# Mutations in a minibinder designed against L-dopachrome isomerase

The target is L-dopachrome isomerase from an Opitutae bacterium.

Target sequence: MPFVSVTTNQSLSQSDKAELLSEISFICADILGKSEDFVMVNLNLGESLFFAGTEEPAIFAELFSIGLSAMDAPTLSCALCKFLSERLSVAPKRIYLNFRDVPREMWGWNGSTFAKS

Starting minibinder sequence: GEEELKAEIKQAVKLVRRAIIKADIFMARHPDSPPAIRERLNEKIAEAKGVVAGLNDPGQTRGQYLRYIREGRRLIREQKKFLRKAEEEVANN

All structures and binding outcomes described here are computed predictions, not measurements.

## Trial 1: p.Arg18Lys

The p.Arg18Lys variant ranks about level with the starting design, which remains the current lead. On binder helix 1, Arg18 hydrogen-bonds to target Ser22 and lies against Phe26. Lysine loses the hydrogen bond but still meets the ring, while binder Ala28 gains contact with target Ala79. The bond to Ser22 therefore seems dispensable.

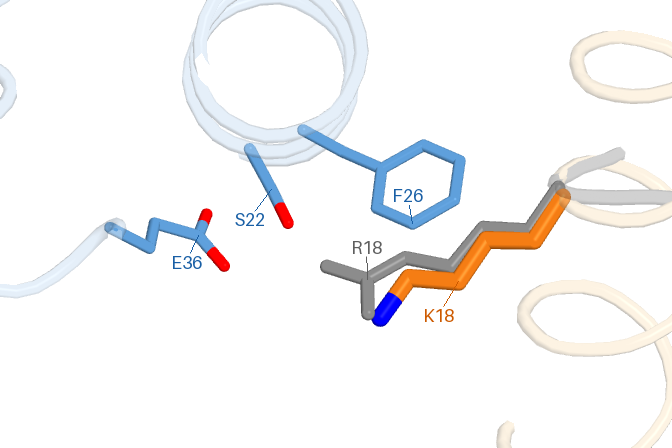
The p.Arg18Lys site, with the old side chain in gray, the new one in orange and target Ser22, Phe26 and Glu36 in blue. Each close-up shows one of several predicted models, with close polar atoms joined by dashes; a bond that most other predictions lack is treated as absent in the text.

## Trial 2: p.Ile25Arg

The p.Ile25Arg mutation is predicted to impair binding severely and is discarded. Binder Ile25, on helix 1, rests against target Asp30 and Ile31, whereas the arginine variant cannot be placed reliably on the target. Despite the nearby aspartate, a long, charged side chain probably fits poorly against the nonpolar Ile31.

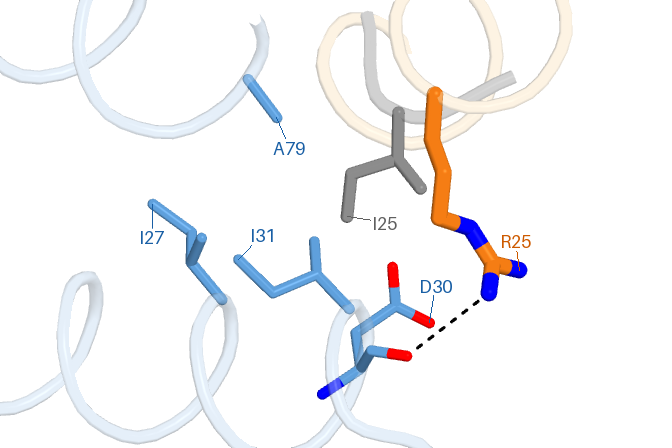
The p.Ile25Arg site with target Ile27, Asp30, Ile31 and Ala79.

## Trial 3: p.Asn56Lys

With p.Asn56Lys, the design ranks higher and becomes the current lead. Asn56, on binder helix 2, has no lasting contact with the target, but lysine forms salt bridges with target Asp16 and Glu19. Its greater reach and positive charge appear to extend the interface onto this acidic patch.

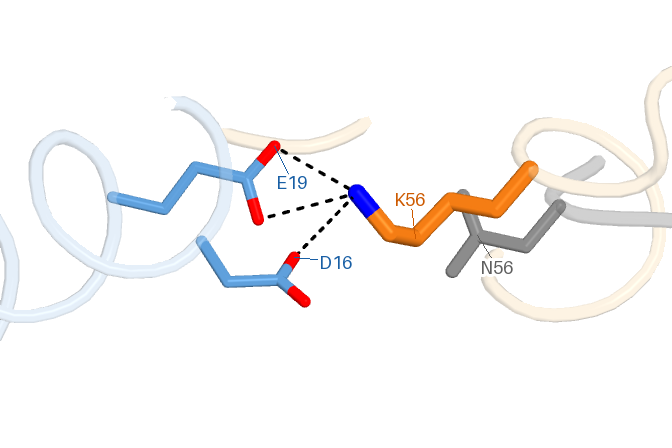
The p.Asn56Lys site with target Asp16 and Glu19.

## Trial 4: p.Arg18Asn + p.Asp24Pro + p.Arg29Gly

Combining p.Arg18Asn + p.Asp24Pro + p.Arg29Gly lowers the ranking sharply. In the current lead, binder Arg18 meets target Phe26 and Glu36, binder Asp24 pairs with target Lys82, and binder Arg29 hydrogen-bonds to the target backbone at Asp30 and Ile31. The discarded variant has no dependable bound structure. Proline and glycine may destabilize helix 1 as well as removing contacts, but the individual effects cannot be separated.

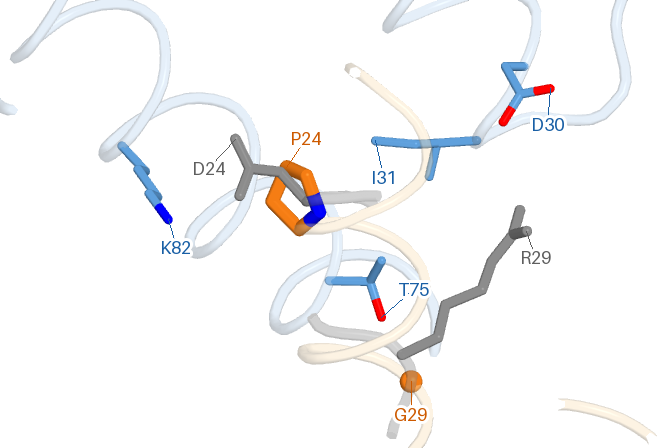
The p.Asp24Pro and p.Arg29Gly sites, overlaid on the earlier design's pose, with target Asp30, Ile31, Thr75 and Lys82.

## Trial 5: p.Lys14Glu + p.Ala28Gly + p.Arg29Ala

The p.Lys14Glu + p.Ala28Gly + p.Arg29Ala variant ranks far lower than the current lead and is dropped. On binder helix 1, Lys14 only grazes target Ser22, while Ala28 nestles against target Thr75, Cys78 and Ala79. The variant's placement is uncertain. Losing the Ala28 methyl group, losing the hydrogen bonds of binder Arg29 and reversing the charge at position 14 could each contribute.

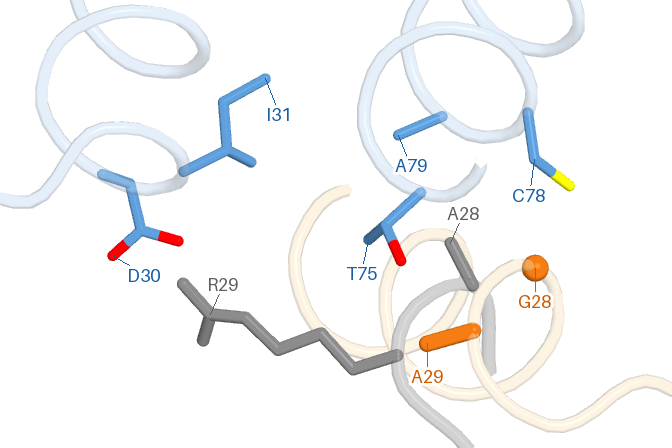
The p.Ala28Gly and p.Arg29Ala sites with target Asp30, Ile31, Thr75, Cys78 and Ala79.

## Trial 6: p.Arg17Asn + p.Asp24Glu + p.Lys56Gly

Together, p.Arg17Asn + p.Asp24Glu + p.Lys56Gly are predicted to impair binding greatly, so the current lead stands. Binder Arg17, on helix 1, forms salt bridges with target Glu19 and Glu23, and binder Lys56 with target Asp16 and Glu19. No trustworthy complex emerges for the variant. Removing these positive charges is a plausible cause, although the longer acid at position 24 might also disturb pairing with target Lys82.

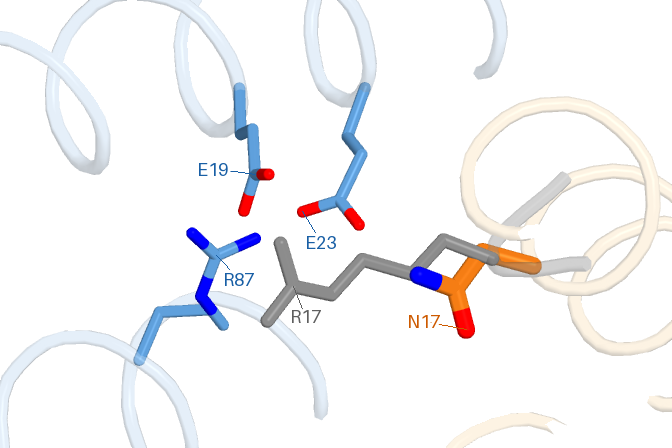
The p.Arg17Asn site with target Glu19, Glu23 and Arg87.

## Trial 7: p.Val16Thr + p.Arg29Lys + p.Gly50Val

The p.Val16Thr + p.Arg29Lys + p.Gly50Val variant ranks higher and takes over as the current lead. Binder Lys29 retains arginine's contact with target Thr75 but lacks its hydrogen bonds to the target backbone. Binder positions 16 and 50 make no persistent target contact before or after. The contacts do not explain the gain; replacing Gly50 might stiffen helix 2, but that mutation is not tested alone.

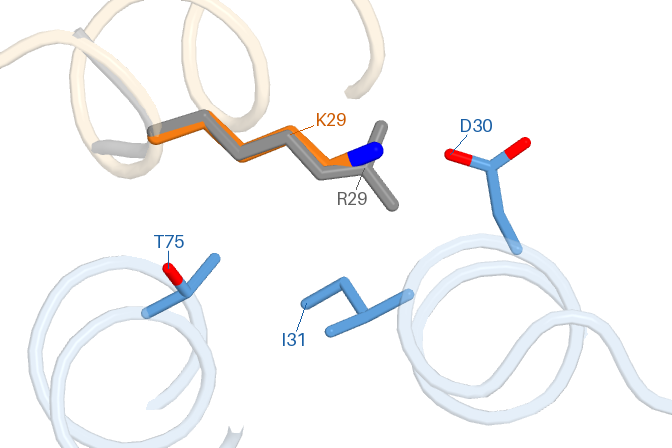
The p.Arg29Lys site with target Asp30, Ile31 and Thr75.

## Trial 8: p.Arg17Gln

On its own, p.Arg17Gln ranks far lower and is rejected. Glutamine hydrogen-bonds to target Arg87, relieving a close approach of positive charges, but forfeits the salt bridges to target Glu19 and Glu23. Binder Ile21 also loses contact with target Phe83, and binder Lys56 with target Asp16. The attraction of Arg17 to the acidic patch apparently outweighs the repulsion and may help seat the surrounding interface.

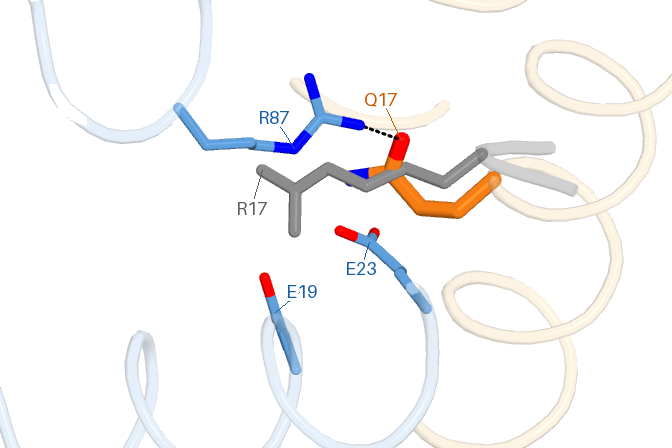
The p.Arg17Gln site with target Glu19, Glu23 and Arg87.

## Trial 9: p.Arg18Lys + p.Ile25Met + p.Lys49Arg

Introducing p.Arg18Lys + p.Ile25Met + p.Lys49Arg is predicted to impair binding strongly, and none is kept. Binder Lys18 adds a salt bridge to target Asp30, and Arg49 on binder helix 2 preserves the one to target Glu86. Binder Met25 keeps target Ile31 but trades Asp30 for Thr75 and Ala79. Target Phe26 now meets binder Lys14 and Leu15 instead of Ile21 and Lys22, suggesting a shifted helix. The longer methionine could cause this, although the trial does not isolate it.

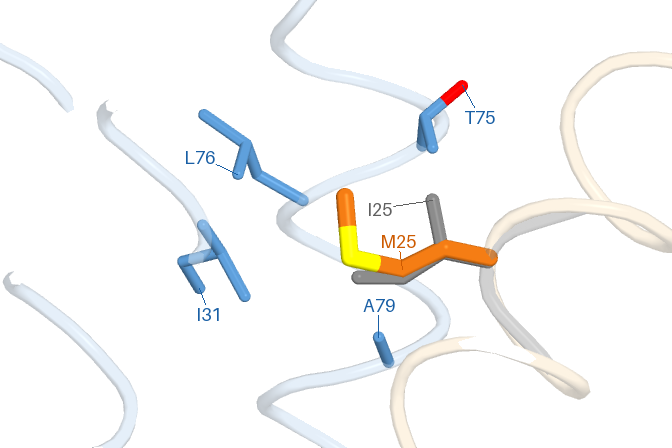
The p.Ile25Met site, with the old binder overlaid on the new pose, and target Ile31, Thr75, Leu76 and Ala79.

## Trial 10: p.Glu3Ala + p.Ile25Val + p.Ile76Val

The set p.Glu3Ala + p.Ile25Val + p.Ile76Val is predicted to improve binding and enters the current lead. Binder Val25 keeps target Ile31 and exchanges Asp30 for the nonpolar Ile27. Binder Lys29 now touches target Ile31 and hydrogen-bonds to its backbone, while binder Ala28 loses target Thr75. The smaller valine may let helix 1 settle more snugly, though binder positions 3 and 76, which lack regular target contacts, could contribute indirectly.

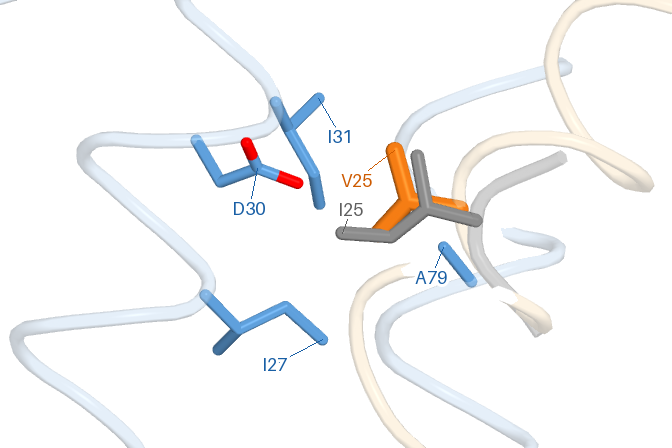
The p.Ile25Val site with target Ile27, Asp30, Ile31 and Ala79.

## Trial 11: p.Ile9Val + p.Lys80Ala + p.Phe82Tyr

After p.Ile9Val + p.Lys80Ala + p.Phe82Tyr, the ranking is essentially unchanged and the current lead is retained. Position 9 lies on binder helix 1, and positions 80 and 82 on helix 3. Neither the old nor the new side chains consistently reach the target, which fits the neutral result.

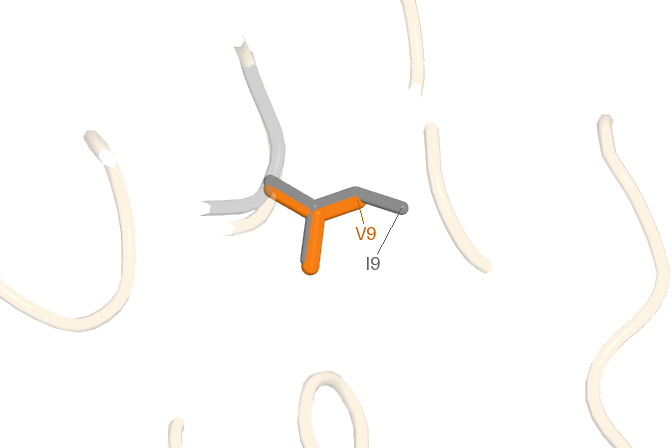
The p.Ile9Val site, with no target residue near enough to draw.

## Trial 12: p.Ile21Val + p.Lys22Asp + p.Val25Gln

The p.Ile21Val + p.Lys22Asp + p.Val25Gln variant ranks far lower and is set aside. In the current lead, binder Ile21 sits among target Glu23, Phe26, Ile27 and Phe83, while binder Lys22 leans on target Phe26 and pairs with Asp30. The variant cannot be docked with confidence. Possible causes include less nonpolar bulk at 21, an acid facing target Asp30 and a polar amide beside target Ile27 and Ile31.

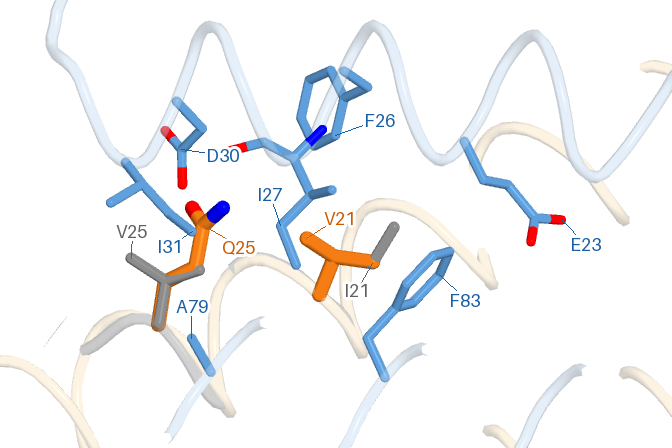
The p.Ile21Val and p.Val25Gln sites, overlaid on the earlier design's pose, with target Glu23, Phe26, Ile27, Asp30, Ile31 and Phe83.

## Trial 13: p.Arg18Gln + p.Ile21Leu + p.Lys56Arg

With p.Arg18Gln + p.Ile21Leu + p.Lys56Arg, predicted binding is greatly impaired, and the current lead stays. Binder Gln18 still touches target Phe26 but lacks the salt bridge to Glu36. Binder Leu21 retains the nonpolar partners but loses target Glu23, and binder Arg56 preserves lysine's salt bridges. Elsewhere, binder Arg17 fits less closely against target Glu23, and binder Lys29 parts from target Ile31. Altered branching at 21 and lost charge at 18 may both loosen the fit.

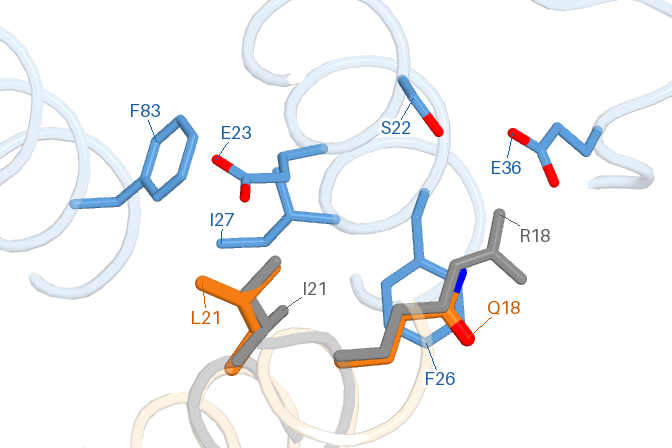
The p.Ile21Leu and p.Arg18Gln sites with target Ser22, Glu23, Phe26, Ile27, Glu36 and Phe83.

## Trial 14: p.Arg17Ile + p.Arg18Gln + p.Lys22Phe

The combination p.Arg17Ile + p.Arg18Gln + p.Lys22Phe ranks far lower and is not adopted. It removes the binder charges that pair with target Glu19 and Glu23 (position 17), Glu36 (position 18) and Asp30 (position 22), and no reliable bound arrangement results. Added hydrophobic surface seemingly cannot replace this charge complementarity.

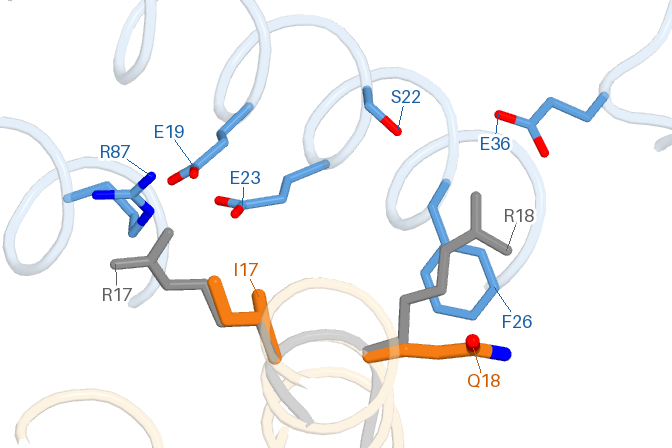
The p.Arg17Ile and p.Arg18Gln sites, overlaid on the earlier design's pose, with target Glu19, Glu23, Phe26, Glu36 and Arg87.

## Trial 15: p.Ala28Phe

The single mutation p.Ala28Phe is predicted to impair binding severely and is not retained. Like alanine, phenylalanine contacts target Cys78 and Ala79, and it also reaches Lys82. However, binder Arg17 loses its salt bridge to target Glu19, and binder Asp24 no longer lies near the like-charged target Glu86. The bulky ring probably nudges helix 1 out of position, costing more than the added contact and reduced repulsion provide.

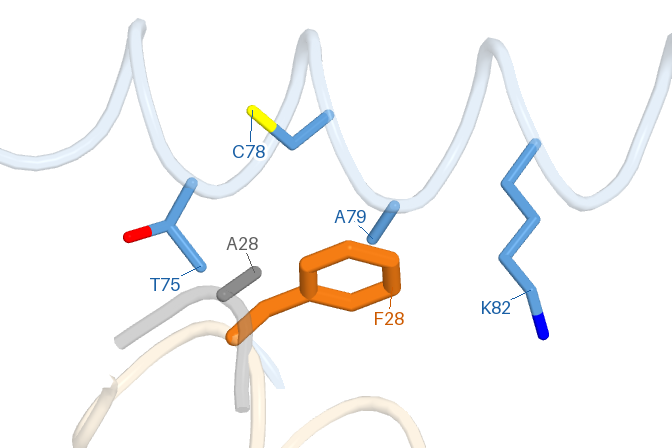
The p.Ala28Phe site with target Thr75, Cys78, Ala79 and Lys82.

## Trial 16: p.Lys6Gln

The p.Lys6Gln variant ranks alongside the current lead without replacing it. Near the start of binder helix 1, neither lysine nor glutamine holds a target contact, so this charge appears unimportant to the interface.

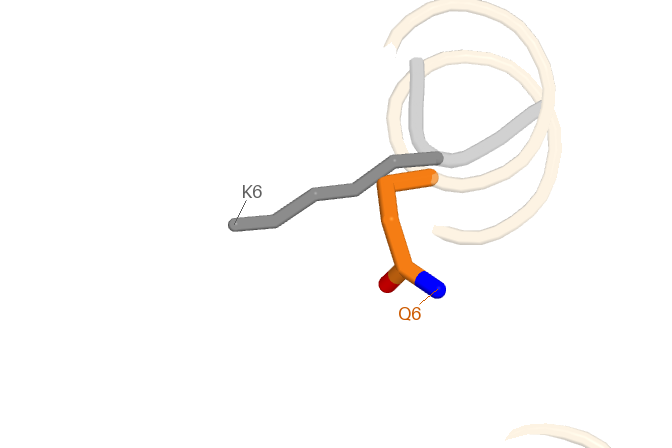
The p.Lys6Gln site, with no target residue within drawing range.

## Trial 17: p.Lys81Ala

Introducing p.Lys81Ala leaves predicted binding about the same, and the mutation is not carried forward. This position on binder helix 3 has no stable target partner with either residue, and alanine is generally well tolerated in helices.

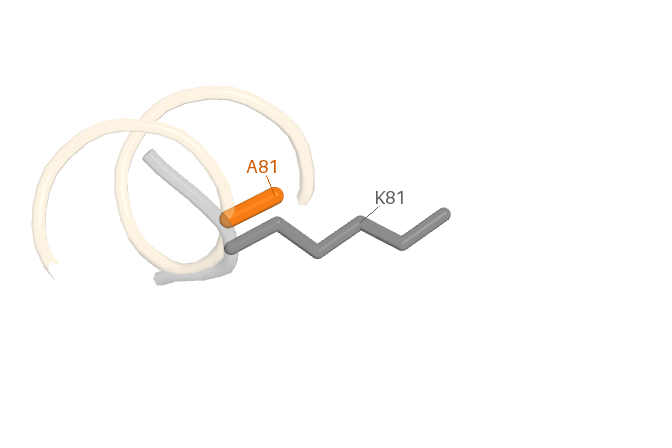
The p.Lys81Ala site, with no target residue close enough to show.

## Trial 18: p.Pro35Lys + p.Lys44Leu + p.Gln60Lys

With p.Pro35Lys + p.Lys44Leu + p.Gln60Lys, the ranking hardly moves and the current lead is kept. Binder positions 35 and 44 are on helix 2 and position 60 is in a loop, all without sustained target contact before or after. A new lysine seems to offer little unless it reaches an acidic partner.

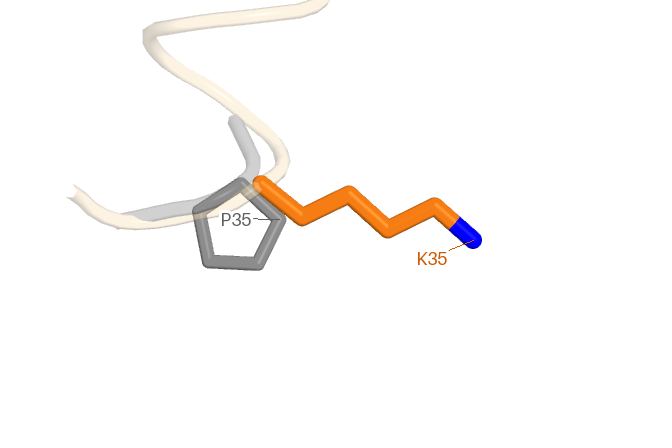
The p.Pro35Lys site, with no target residue near enough to include.

## Trial 19: p.Glu8Ala + p.Arg67Ala + p.Arg73Gln

The p.Glu8Ala + p.Arg67Ala + p.Arg73Gln variant ranks about the same as the current lead, which stays in place. These mutations remove charges from binder helices 1 and 3. Neither the original residues nor their replacements regularly engage the target, which likely accounts for the tolerance.

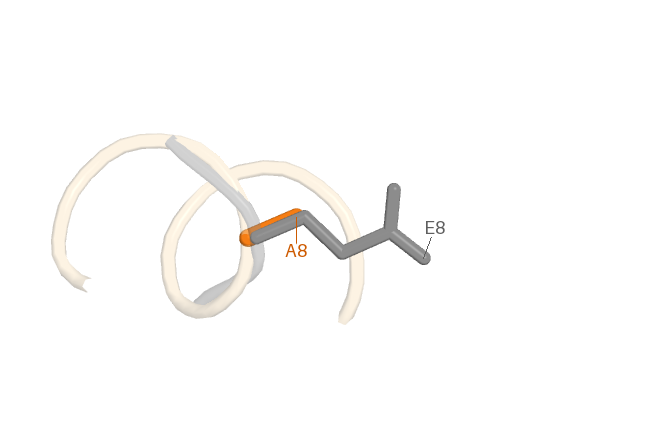
The p.Glu8Ala site, with no target residue close enough to draw.

## Final design: p.Glu3Ala + p.Val16Thr + p.Ile25Val + p.Arg29Lys + p.Gly50Val + p.Asn56Lys + p.Ile76Val

The best design overall comes from trial 10 and includes the mutations of trials 3 and 7. It ranks far higher than the starting design, and its interface is predicted with confidence.

Final sequence: GEAELKAEIKQAVKLTRRAIIKADVFMAKHPDSPPAIRERLNEKIAEAKVVVAGLKDPGQTRGQYLRYIREGRRLVREQKKFLRKAEEEVANN

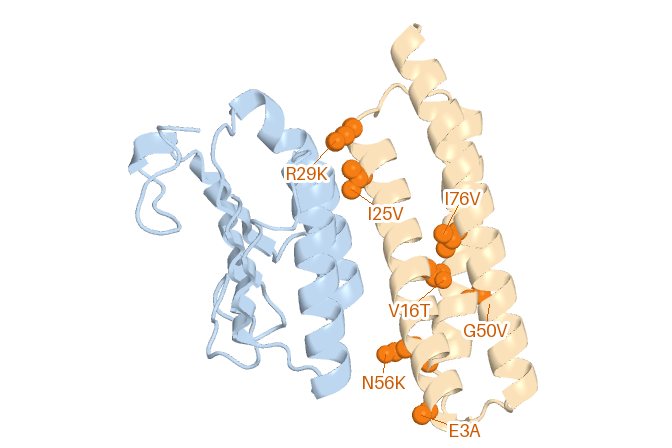
The final complex, with the target in pale blue, the binder in pale orange and side chains that differ from the start as orange spheres.

The predictions favor a binder whose helix 1 presents a compact nonpolar strip: Ile21 against target Phe26, Ile27 and Phe83, Val25 against target Ile27 and Ile31, and a small Ala28 against target Cys78 and Ala79.

Around this strip they favor complementary charges. The clearest cases, each tested alone, are binder Arg17 and Lys56, which face the target's acidic Asp16, Glu19 and Glu23. Binder Arg18 and Lys22 lie against target Phe26 and pair with Glu36 and Asp30, respectively, although lysine serves about as well at 18 in the starting design. Binder Asp24 and Lys49 pair with target Lys82 and Glu86, and binder Lys29 reaches the backbone of target Ile31.

The predictions disfavor losing the charge at binder position 17, placing arginine at 25 and placing a bulky ring at 28. Combined mutations also suggest avoiding methionine or glutamine at 25, a reshaped side chain at 21, loss of positive charge at 18 or 22, and proline or glycine in the contact helix. Mutations confined to positions outside the interface make little predicted difference.